# Designing a minibinder against a DUF424 protein

The target is a DUF424 domain-containing protein from the TACK group.

Target sequence: MSDDGFIARTIRYEGNLMVNICDEELLGKTVKDGALEMHISADYFGGENVNSEEALELIRRSQIVNLAGTRIVERTLEAKLASPLAVKKINSTFFLMIYKFNG

Starting binder: DDDLNLLAIHILSKKDEIKQLLAKLDDDDDDDDDDDDIELKAKVRATLLEIFKEFAKIYGIDLKEAKIVIEKYGGEWIVSFNFFIEKKR

Computed backbone of the complex, before any changes:
């Protein structure tokens, strides 16, 4: 079954587009691994439901991208939009932050 | 509860400083093939990491075990890092 649902929140600041995207099933949950803990806050990640193609387009367009979830991070790596070396794993869940600088 | 958004906004407010650091990694017009590139890249990564950690501390975000990967695609610097967010109570 294709698991294609994500939540995306876009923020525009001084001409820059920022996006926070999480796997939809993770919204509001806390991922914990020993002393490491990450809460996937609805206040931060709550937004529109988007599919994979919409999420990837937002990632391509945004200067700042915050990703929470194994599905969205894997899709981002498959599209070659970031390095797998920068991925943080907490338990079986991936997290990734991307900042783009023009120059 | 916009702590990561505020971090992003603060990083954008330092955009010109970060671009100047990243320009030191841009070898297009560098001294060609000198071994100082490795030390410069490590210094730039360490400096960027310190900037991110200081911003995160201001907002109660802990970027423990952060790792920074810096790549250039088509004239655009892509800075990727992992982070761990712990909101202190």
């Amino acid at each position: 079954m294709s698991d294609d649902g994500f939540i995306a929140r876009t923020i525009r600041y001084e001409g820059n587009l920022m996006v926070n995207i999480c796997d939809e099933e993770l919204l509001g949950k806390t991922v914990k691994d020993g002393a490491l803990e990450m809460h996937i806050s609805a206040d931060y990640f709550g937004g529109e439901n988007v599919n994979s193609e919409e999420a990837l387009e937002l990632i391509r367009r945004s200067q700042i991208v915050n990703l929470a979830g194994t599905r969205i991070v894997e899709r981002t790596l498959e599209a070659k939009l970031a390095s797998p070396l920068a991925v943080k794993k907490i338990n079986s869940t991936f997290f990734l932050m991307i900042y783009k600088f023009n120059g | 509860d916009d702590d990561l958004n505020l971090l992003a906004i603060h990083i954008l407010s330092k955009k010109d400083e970060i671009k100047q650091l990243l320009a030191k990694l841009d070898d297009d017009d560098d001294d060609d093939d000198d071994d100082d590139d490795i030390e410069l890249k490590a210094k730039v990564r360490a400096t960027l990491l310190e900037i991110f950690k200081e911003f995160a501390k201001i907002y109660g975000i802990d970027l423990k075990e952060a790792k920074i990967v810096i790549e250039k695609y088509g004239g655009e610097w892509i800075v990727s890092f992992n982070f761990f967010i712990e909101k202190k109570r």

Nothing here is measured: every structure and outcome is a computational prediction.

## Variant 1

What happens to predicted binding with p.Ala8Pro/p.Tyr73Phe/p.Phe81Met is that it rises sharply over the starting design.

In the binder's first helix, Pro8 keeps alanine's contact with target Met18 and trades target Ile64 for Tyr13. On the first strand, Tyr73 only grazes target Lys80, whereas Phe73 lies against the target from Lys80 to Ser83. Losing the hydroxyl may make the ring easier to bury. On the second strand, Met81 preserves phenylalanine's backbone hydrogen bond to target Met97 and its packing against Met97 and Tyr99, using a more flexible side chain.

Elsewhere, hydrogen bonds come and go, with binder Ser80 gaining one to the backbone of target Ser83. No single mutation can take the credit. All three carry forward, and this variant becomes the current lead.

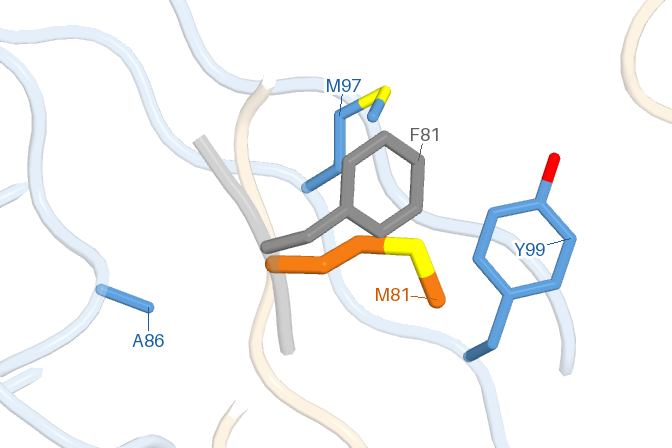
Binder p.Phe81Met, with the old side chain gray, the new one orange, and target Ala86, Met97 and Tyr99 blue. In every panel, a dashed line is a polar contact in that particular model; the text follows the consensus of the predictions, so the two can differ.

## Variant 2

It is through p.Asp3Tyr/p.Asn5Lys/p.Ile9Ser that the current lead is modified, and its predicted affinity rises.

All three positions lie in the binder's first helix. Lys5 retains asparagine's contact with target Tyr44 and also reaches Asp43, whose negative charge may suit it. Ser9 rests against target Tyr13, as isoleucine does, and adds a backbone hydrogen bond to it. Position 3 has no persistent target contact in either form. These mutations join the current lead.

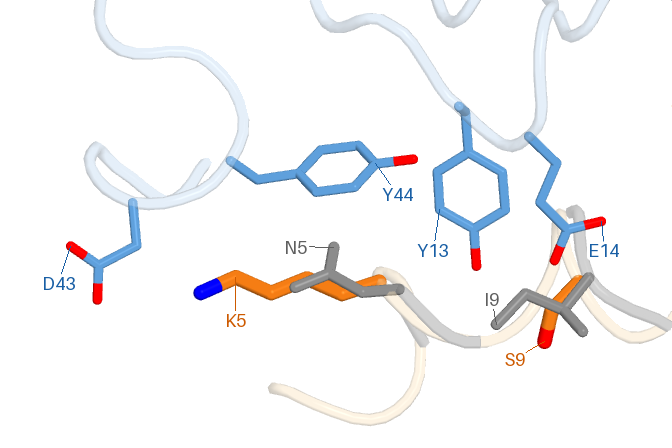
Binder p.Asn5Lys/p.Ile9Ser with target Tyr13, Glu14, Asp43 and Tyr44.

## Variant 3

If you make p.Lys67Phe/p.Glu76Asp/p.Asn82Gly in the current lead, predicted binding drops steeply.

In the lead's second strand, Glu76 hydrogen-bonds to target Asn102, and Asn82 to the backbone of target Ala86. Aspartate has less reach, and glycine may loosen the strand, but the variant cannot be placed reliably enough to check. The lead is kept.

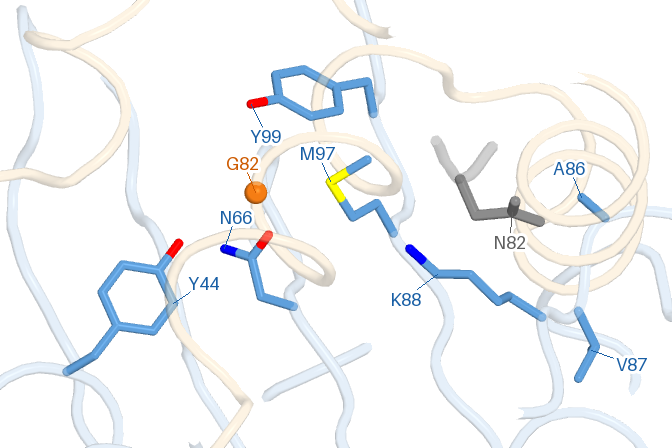
Binder p.Asn82Gly, overlaid on the lead's pose, with target Ala86, Val87 and Lys88.

## Variant 4

If the current lead is given p.Ile11Val/p.Phe73Trp/p.Asn82His, it is expected to bind far worse.

Binder Ile11 sits against target Tyr99 and Phe101, and valine offers those rings less surface. Tryptophan and histidine may crowd the target near Ser83 and Lys88, respectively. With no dependable model of this complex, both ideas are conjecture.

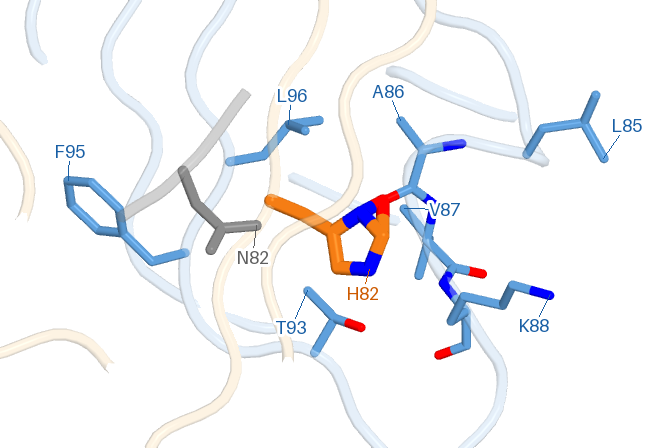
Binder p.Asn82His with target Ala86, Val87 and Lys88.

## Variant 5

With p.Ile11Phe/p.Lys19Tyr/p.Phe84Ile in place, computed binding falls far below that of the current lead.

The lead's Lys19 hydrogen-bonds to the backbone of target Gly103, and its Phe84 covers target Lys88 and Ile90. Both interactions could suffer, while a ring at binder position 11 may be too bulky. The new contacts are uncertain.

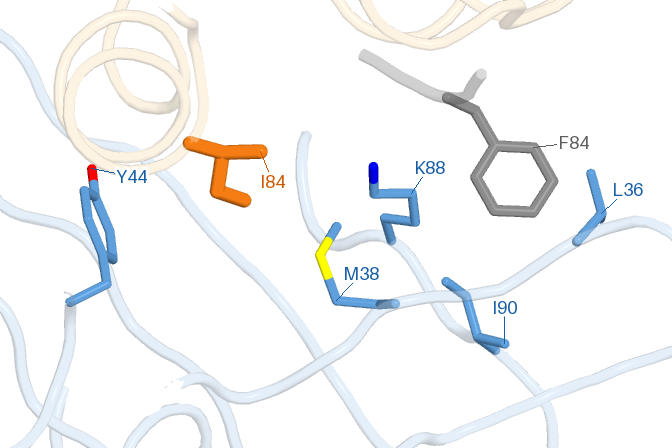
Binder p.Phe84Ile, overlaid on the lead's pose, with target Leu36, Lys88 and Ile90.

## Variant 6

Versus the current lead, p.Lys5Asn/p.Ser80Pro/p.Met81Ala is predicted to bind much worse.

No trustworthy arrangement emerges. Proline lacks a backbone amide hydrogen and may distort the binder strand just where it pairs with target Met97 and Tyr99. Alanine removes most of the side chain that meets those residues, and Asn5 gives up the positive charge beside target Asp43.

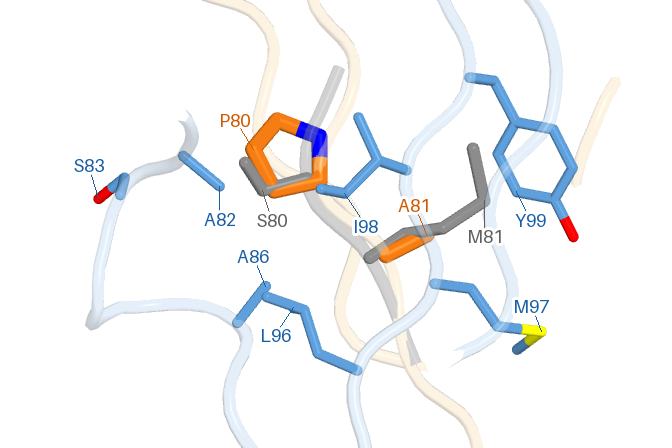
Binder p.Ser80Pro/p.Met81Ala with target Ser83, Met97 and Tyr99.

## Variant 7

What happens to the lead's modelled binding with p.Leu12His/p.Glu76Asp/p.Val79Ala is that it drops sharply.

Binder Leu12 touches target Tyr13 and Ile64, while binder Val79 meets target Tyr99 and Phe101. A polar histidine and a small alanine plausibly weaken this hydrophobic packing, although the variant's placement is unresolved.

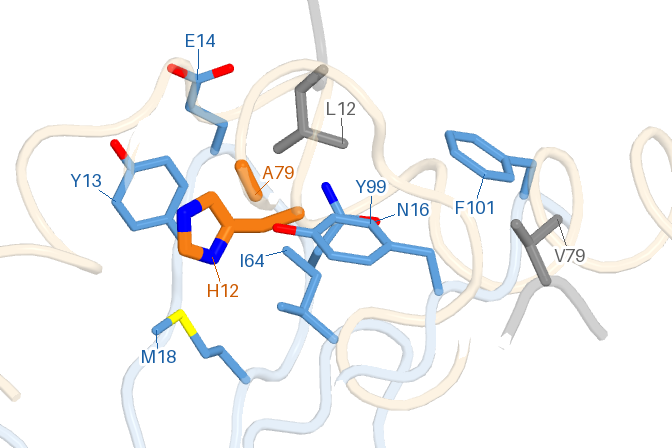
Binder p.Leu12His/p.Val79Ala, overlaid on the lead's pose, with target Tyr13, Ile64, Tyr99 and Phe101.

## Variant 8

The current lead is modified through p.Leu6Ile/p.Phe52Ser/p.Met81Phe, and its predicted affinity falls greatly.

Phe81 keeps methionine's partners, but binder Val79 loses its packing against target Tyr99, and binder Ser80 lets go of target Ser83. The rigid ring may disturb its neighbours. Positions 6 and 52 have little or no target contact, though serine in the second helix could weaken the binder's own fold.

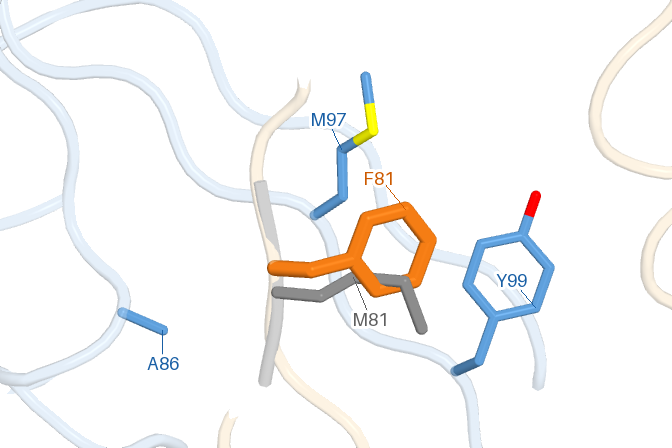
Binder p.Met81Phe with target Ala86, Met97 and Tyr99.

## Variant 9

If you make p.Ile18Val/p.Glu71His/p.Phe84Met in the current lead, computed binding goes down steeply.

Val18 still reaches target Phe101. His71 leans against target Ala82 and Ser83 but lacks glutamate's hydrogen bond to Ser83, and Met84 exchanges target Ile90 for Leu36. Binder Glu76, Val79 and Ser80 also lose packing, so several small losses may add up.

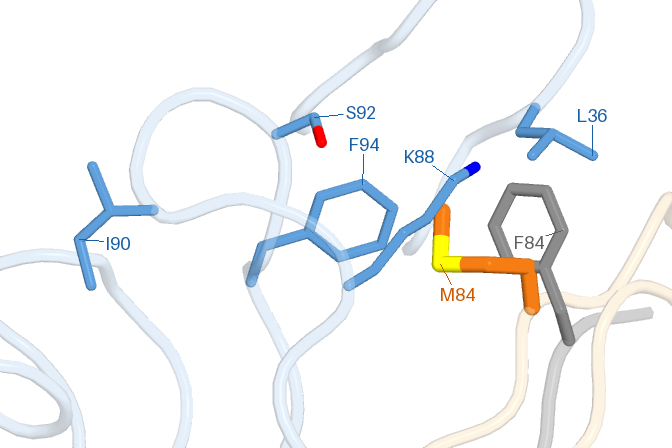
Binder p.Phe84Met with target Leu36, Lys88 and Ile90.

## Variant 10

Given p.Lys19Pro/p.Ser80Ala/p.Arg89Thr, the current lead is expected to bind much more weakly.

Proline could kink the first helix and cannot reproduce lysine's bond to target Gly103. Alanine lacks the hydroxyl that serine offers target Ser83. Binder Arg89 only brushes target Ala35, so it may matter less. The modelled complex is too uncertain to confirm this.

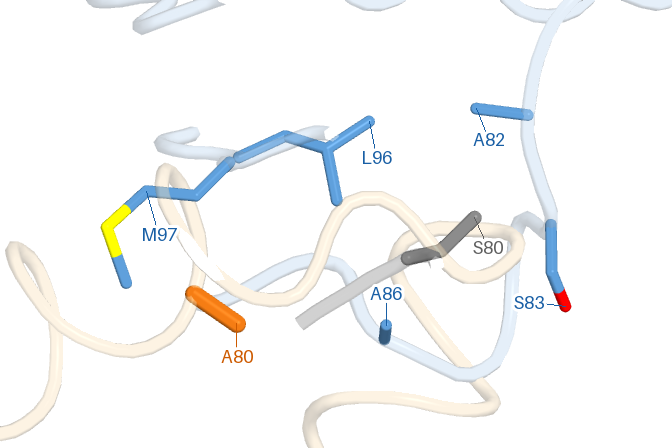
Binder p.Ser80Ala, overlaid on the lead's pose, with target Ala82, Ser83 and Ala86.

## Variant 11

With p.Lys5Glu/p.Lys19Gln/p.Phe83Trp in the current lead, predicted binding falls sharply.

Glu5 puts a negative charge where lysine meets target Asp43, which suggests repulsion. Gln19 has less reach toward target Gly103, and Trp83 may not fit where phenylalanine touches target Met97. The variant finds no convincing position on the target.

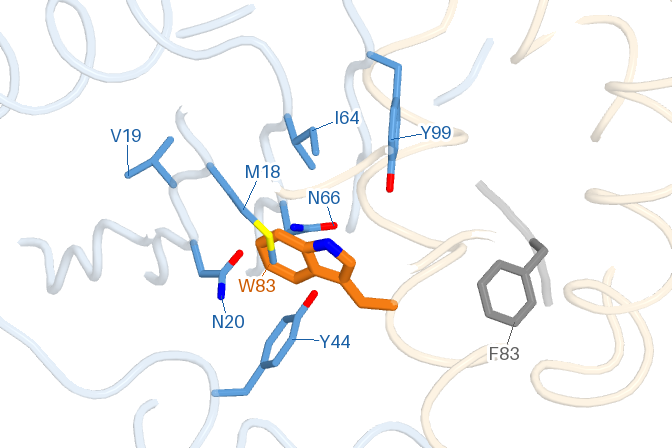
Binder p.Phe83Trp, overlaid on the lead's pose, with target Met18, Tyr44, Ile64 and Tyr99.

## Variant 12

Versus the current lead, p.Leu7Ile/p.Leu12Phe/p.Ser80Thr is computed to bind far worse.

Phe12 keeps leucine's partners and adds target Asn16, Tyr99 and Phe101. However, Ile7 nearly loses target Met97, and Thr80 meets target Ala82 and Ile98 instead of bonding to Ser83. Broader contact at one position evidently does not guarantee a better design.

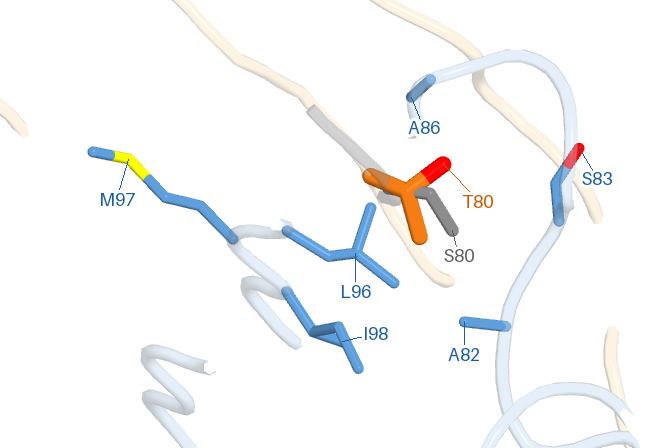
Binder p.Ser80Thr with target Ala82, Ser83 and Ile98.

## Variant 13

What happens with p.Leu6Ile/p.Glu71Asp/p.Ser80Tyr is that modelled binding sinks far below the lead's.

The shorter Asp71 no longer holds target Ser83. Tyr80 spreads over target Ala82, Ser83, Ala86 and Ile98 without serine's hydrogen bond, and Ile6 makes no lasting contact. Losing the bonds to Ser83 is a plausible cause, though the first helix also loses bonds to target Tyr13 and Gly103.

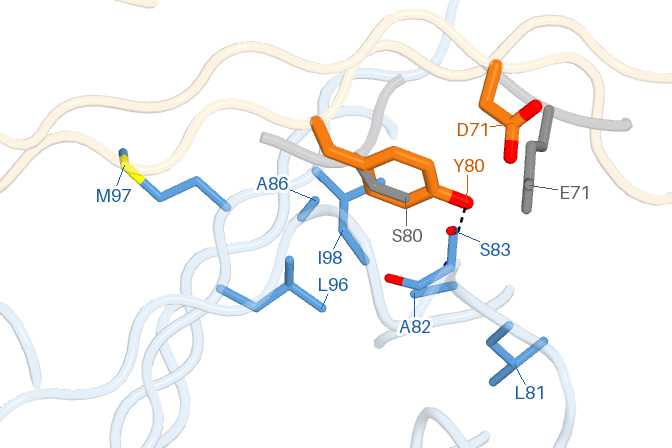
Binder p.Glu71Asp/p.Ser80Tyr with target Ala82, Ser83, Ala86 and Ile98.

## Variant 14

It is through p.Leu6Lys/p.Phe52Met/p.Met81Asn that the current lead is altered, and its predicted affinity drops greatly.

Short, polar Asn81 seems a poor substitute for methionine against target Met97 and Tyr99. The other two positions scarcely meet the target in the lead and might act through the binder's fold. The new interface cannot be modelled with confidence.

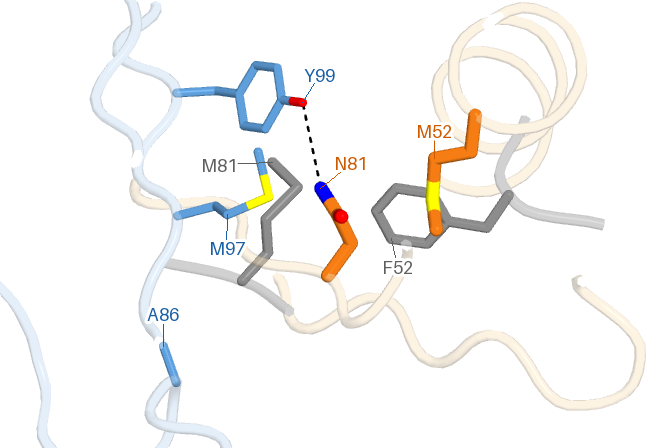
Binder p.Phe52Met/p.Met81Asn with target Ala86, Met97 and Tyr99.

## Variant 15

If you make p.Pro8Ile/p.Glu71Asn/p.Arg89Gly in the current lead, predicted binding goes down sharply.

Ile8 adds target Ile11 and Ile64 to proline's partners, yet the surrounding helix loses contacts, including the bond from binder Ser9 to target Tyr13. The larger side chain may nudge the helix. Asn71 forfeits the hydrogen bond to target Ser83, while Gly89 loses only a glancing contact.

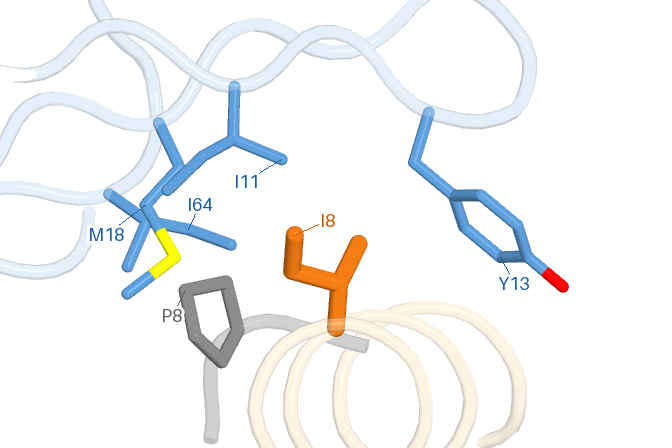
Binder p.Pro8Ile, with the lead overlaid on the new pose, beside target Ile11, Tyr13, Met18 and Ile64.

## Variant 16

If the current lead is given p.Lys19Gln/p.Ser80Ala/p.Met81Phe, it is expected to bind far less well.

The first two mutations endanger hydrogen bonds to target Gly103 and Ser83, and the third restores the starting ring. No reliable structure results. Each mutation appears in an earlier unfavorable variant, but never alone, so their effects cannot be separated.

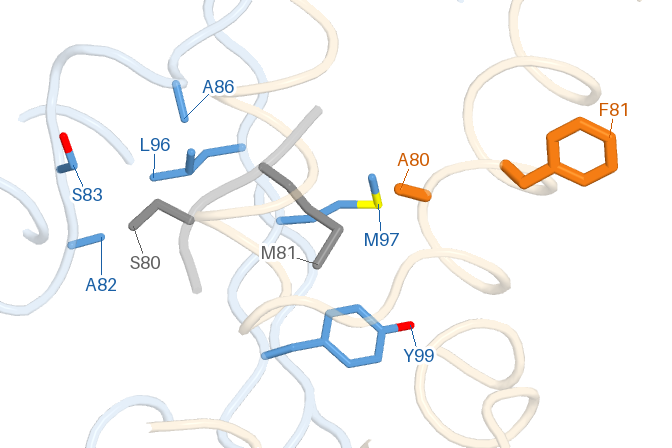
Binder p.Ser80Ala/p.Met81Phe, overlaid on the lead's pose, with target Ser83, Met97 and Tyr99.

## Variant 17

With p.Leu7Phe/p.Lys19Leu/p.Asn82Val in place, modelled binding falls steeply from that of the lead.

The binder shifts, and position 7 moves from target Met97 to Met18. Leu19 meets target Phe101, and Val82 meets target Ala86, Val87 and Thr93. Neither side chain can form its predecessor's hydrogen bond, which may help to hold the binder in position.

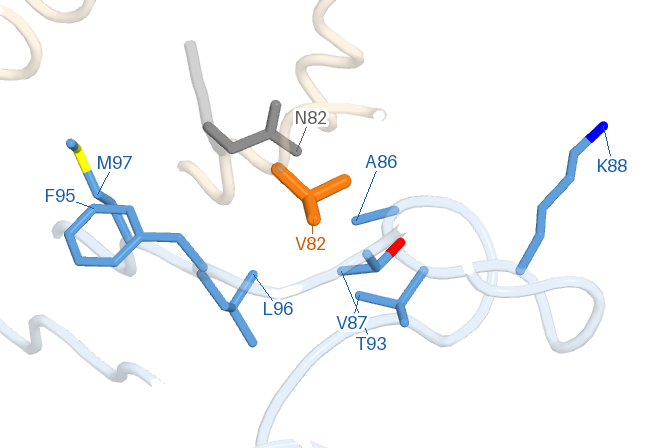
Binder p.Asn82Val with target Ala86, Val87 and Thr93.

## Variant 18

Versus the current lead, p.Ile18Trp/p.Glu76Asp/p.Phe84Arg is predicted to bind much worse.

Arg84 brings a positive charge toward target Lys88 and hydrophobic Ile90, probably suiting neither. Trp18 may crowd target Phe101, and Asp76 may fall short of target Asn102. How this variant sits remains unclear.

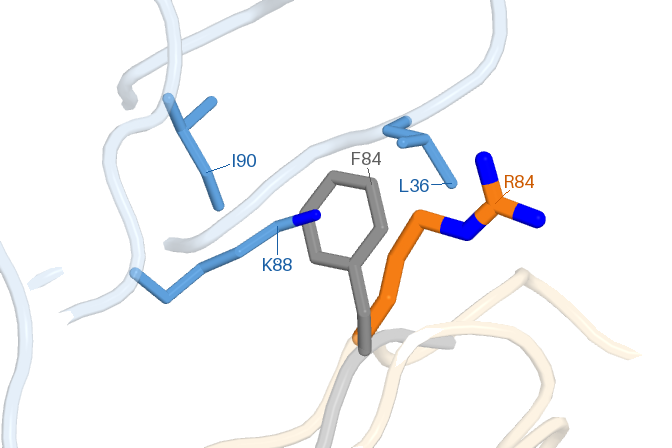
Binder p.Phe84Arg with target Leu36, Lys88 and Ile90.

## Variant 19

What happens to the lead's computed binding with p.Leu6Trp/p.Lys15Ala/p.Met81Leu is that it declines greatly.

Leu81 keeps the backbone bond to target Met97 but packs only against Tyr99, perhaps because it is shorter than methionine and branched. Ala15 hardly reaches target Phe101, which lysine's long chain lies against. Trp6 finds no stable partner, and the first helix loses other contacts.

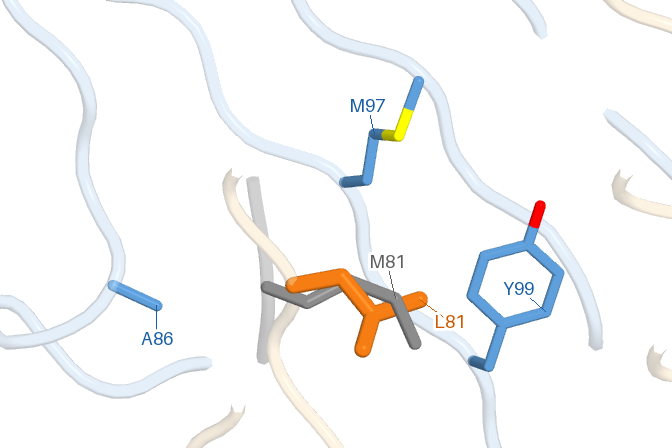
Binder p.Met81Leu with target Ala86, Met97 and Tyr99.

## What the target wants from a binder

The best design is variant 2, carrying p.Asp3Tyr/p.Asn5Lys/p.Ala8Pro/p.Ile9Ser/p.Tyr73Phe/p.Phe81Met. It is predicted to bind far better than the start, with a confidently modelled interface.

Final sequence: DDYLKLLPSHILSKKDEIKQLLAKLDDDDDDDDDDDDIELKAKVRATLLEIFKEFAKIYGIDLKEAKIVIEKFGGEWIVSMNFFIEKKR

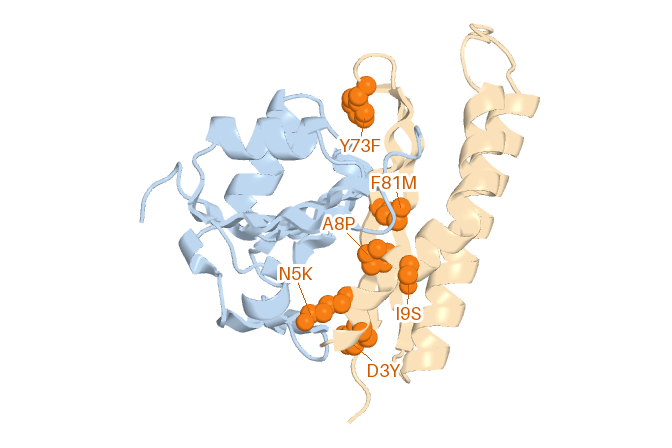
The final complex, with the target pale blue, the binder pale orange, and side chains that differ from the start as orange spheres.

The predictions favor a binder strand that pairs with the target's backbone, Val79 with target Tyr99 and Met81 with target Met97. Flexible, hydrophobic methionine appears to suit position 81, and phenylalanine suits binder positions 73, 83 and 84. Polar side chains of the right length accompany this packing: binder Glu71 and Ser80 bond to target Ser83, binder Glu76 to target Asn102, and binder Asn82 to target Ala86.

Along the first helix, the predictions favor aliphatic surfaces from binder Ile11, Lys15, Ile18 and Leu22 around target Phe101. Binder Pro8, Ser9 and Leu12 meet target Tyr13, while lysines at positions 5 and 19 reach target Asp43 and Gly103.

They disfavor proline or glycine in the pairing strand, small or polar replacements at hydrophobic contacts, like charges beside target Asp43 or Lys88, and extra bulk at the cost of hydrogen bonds. Because every variant combines mutations, each positional preference remains an inference.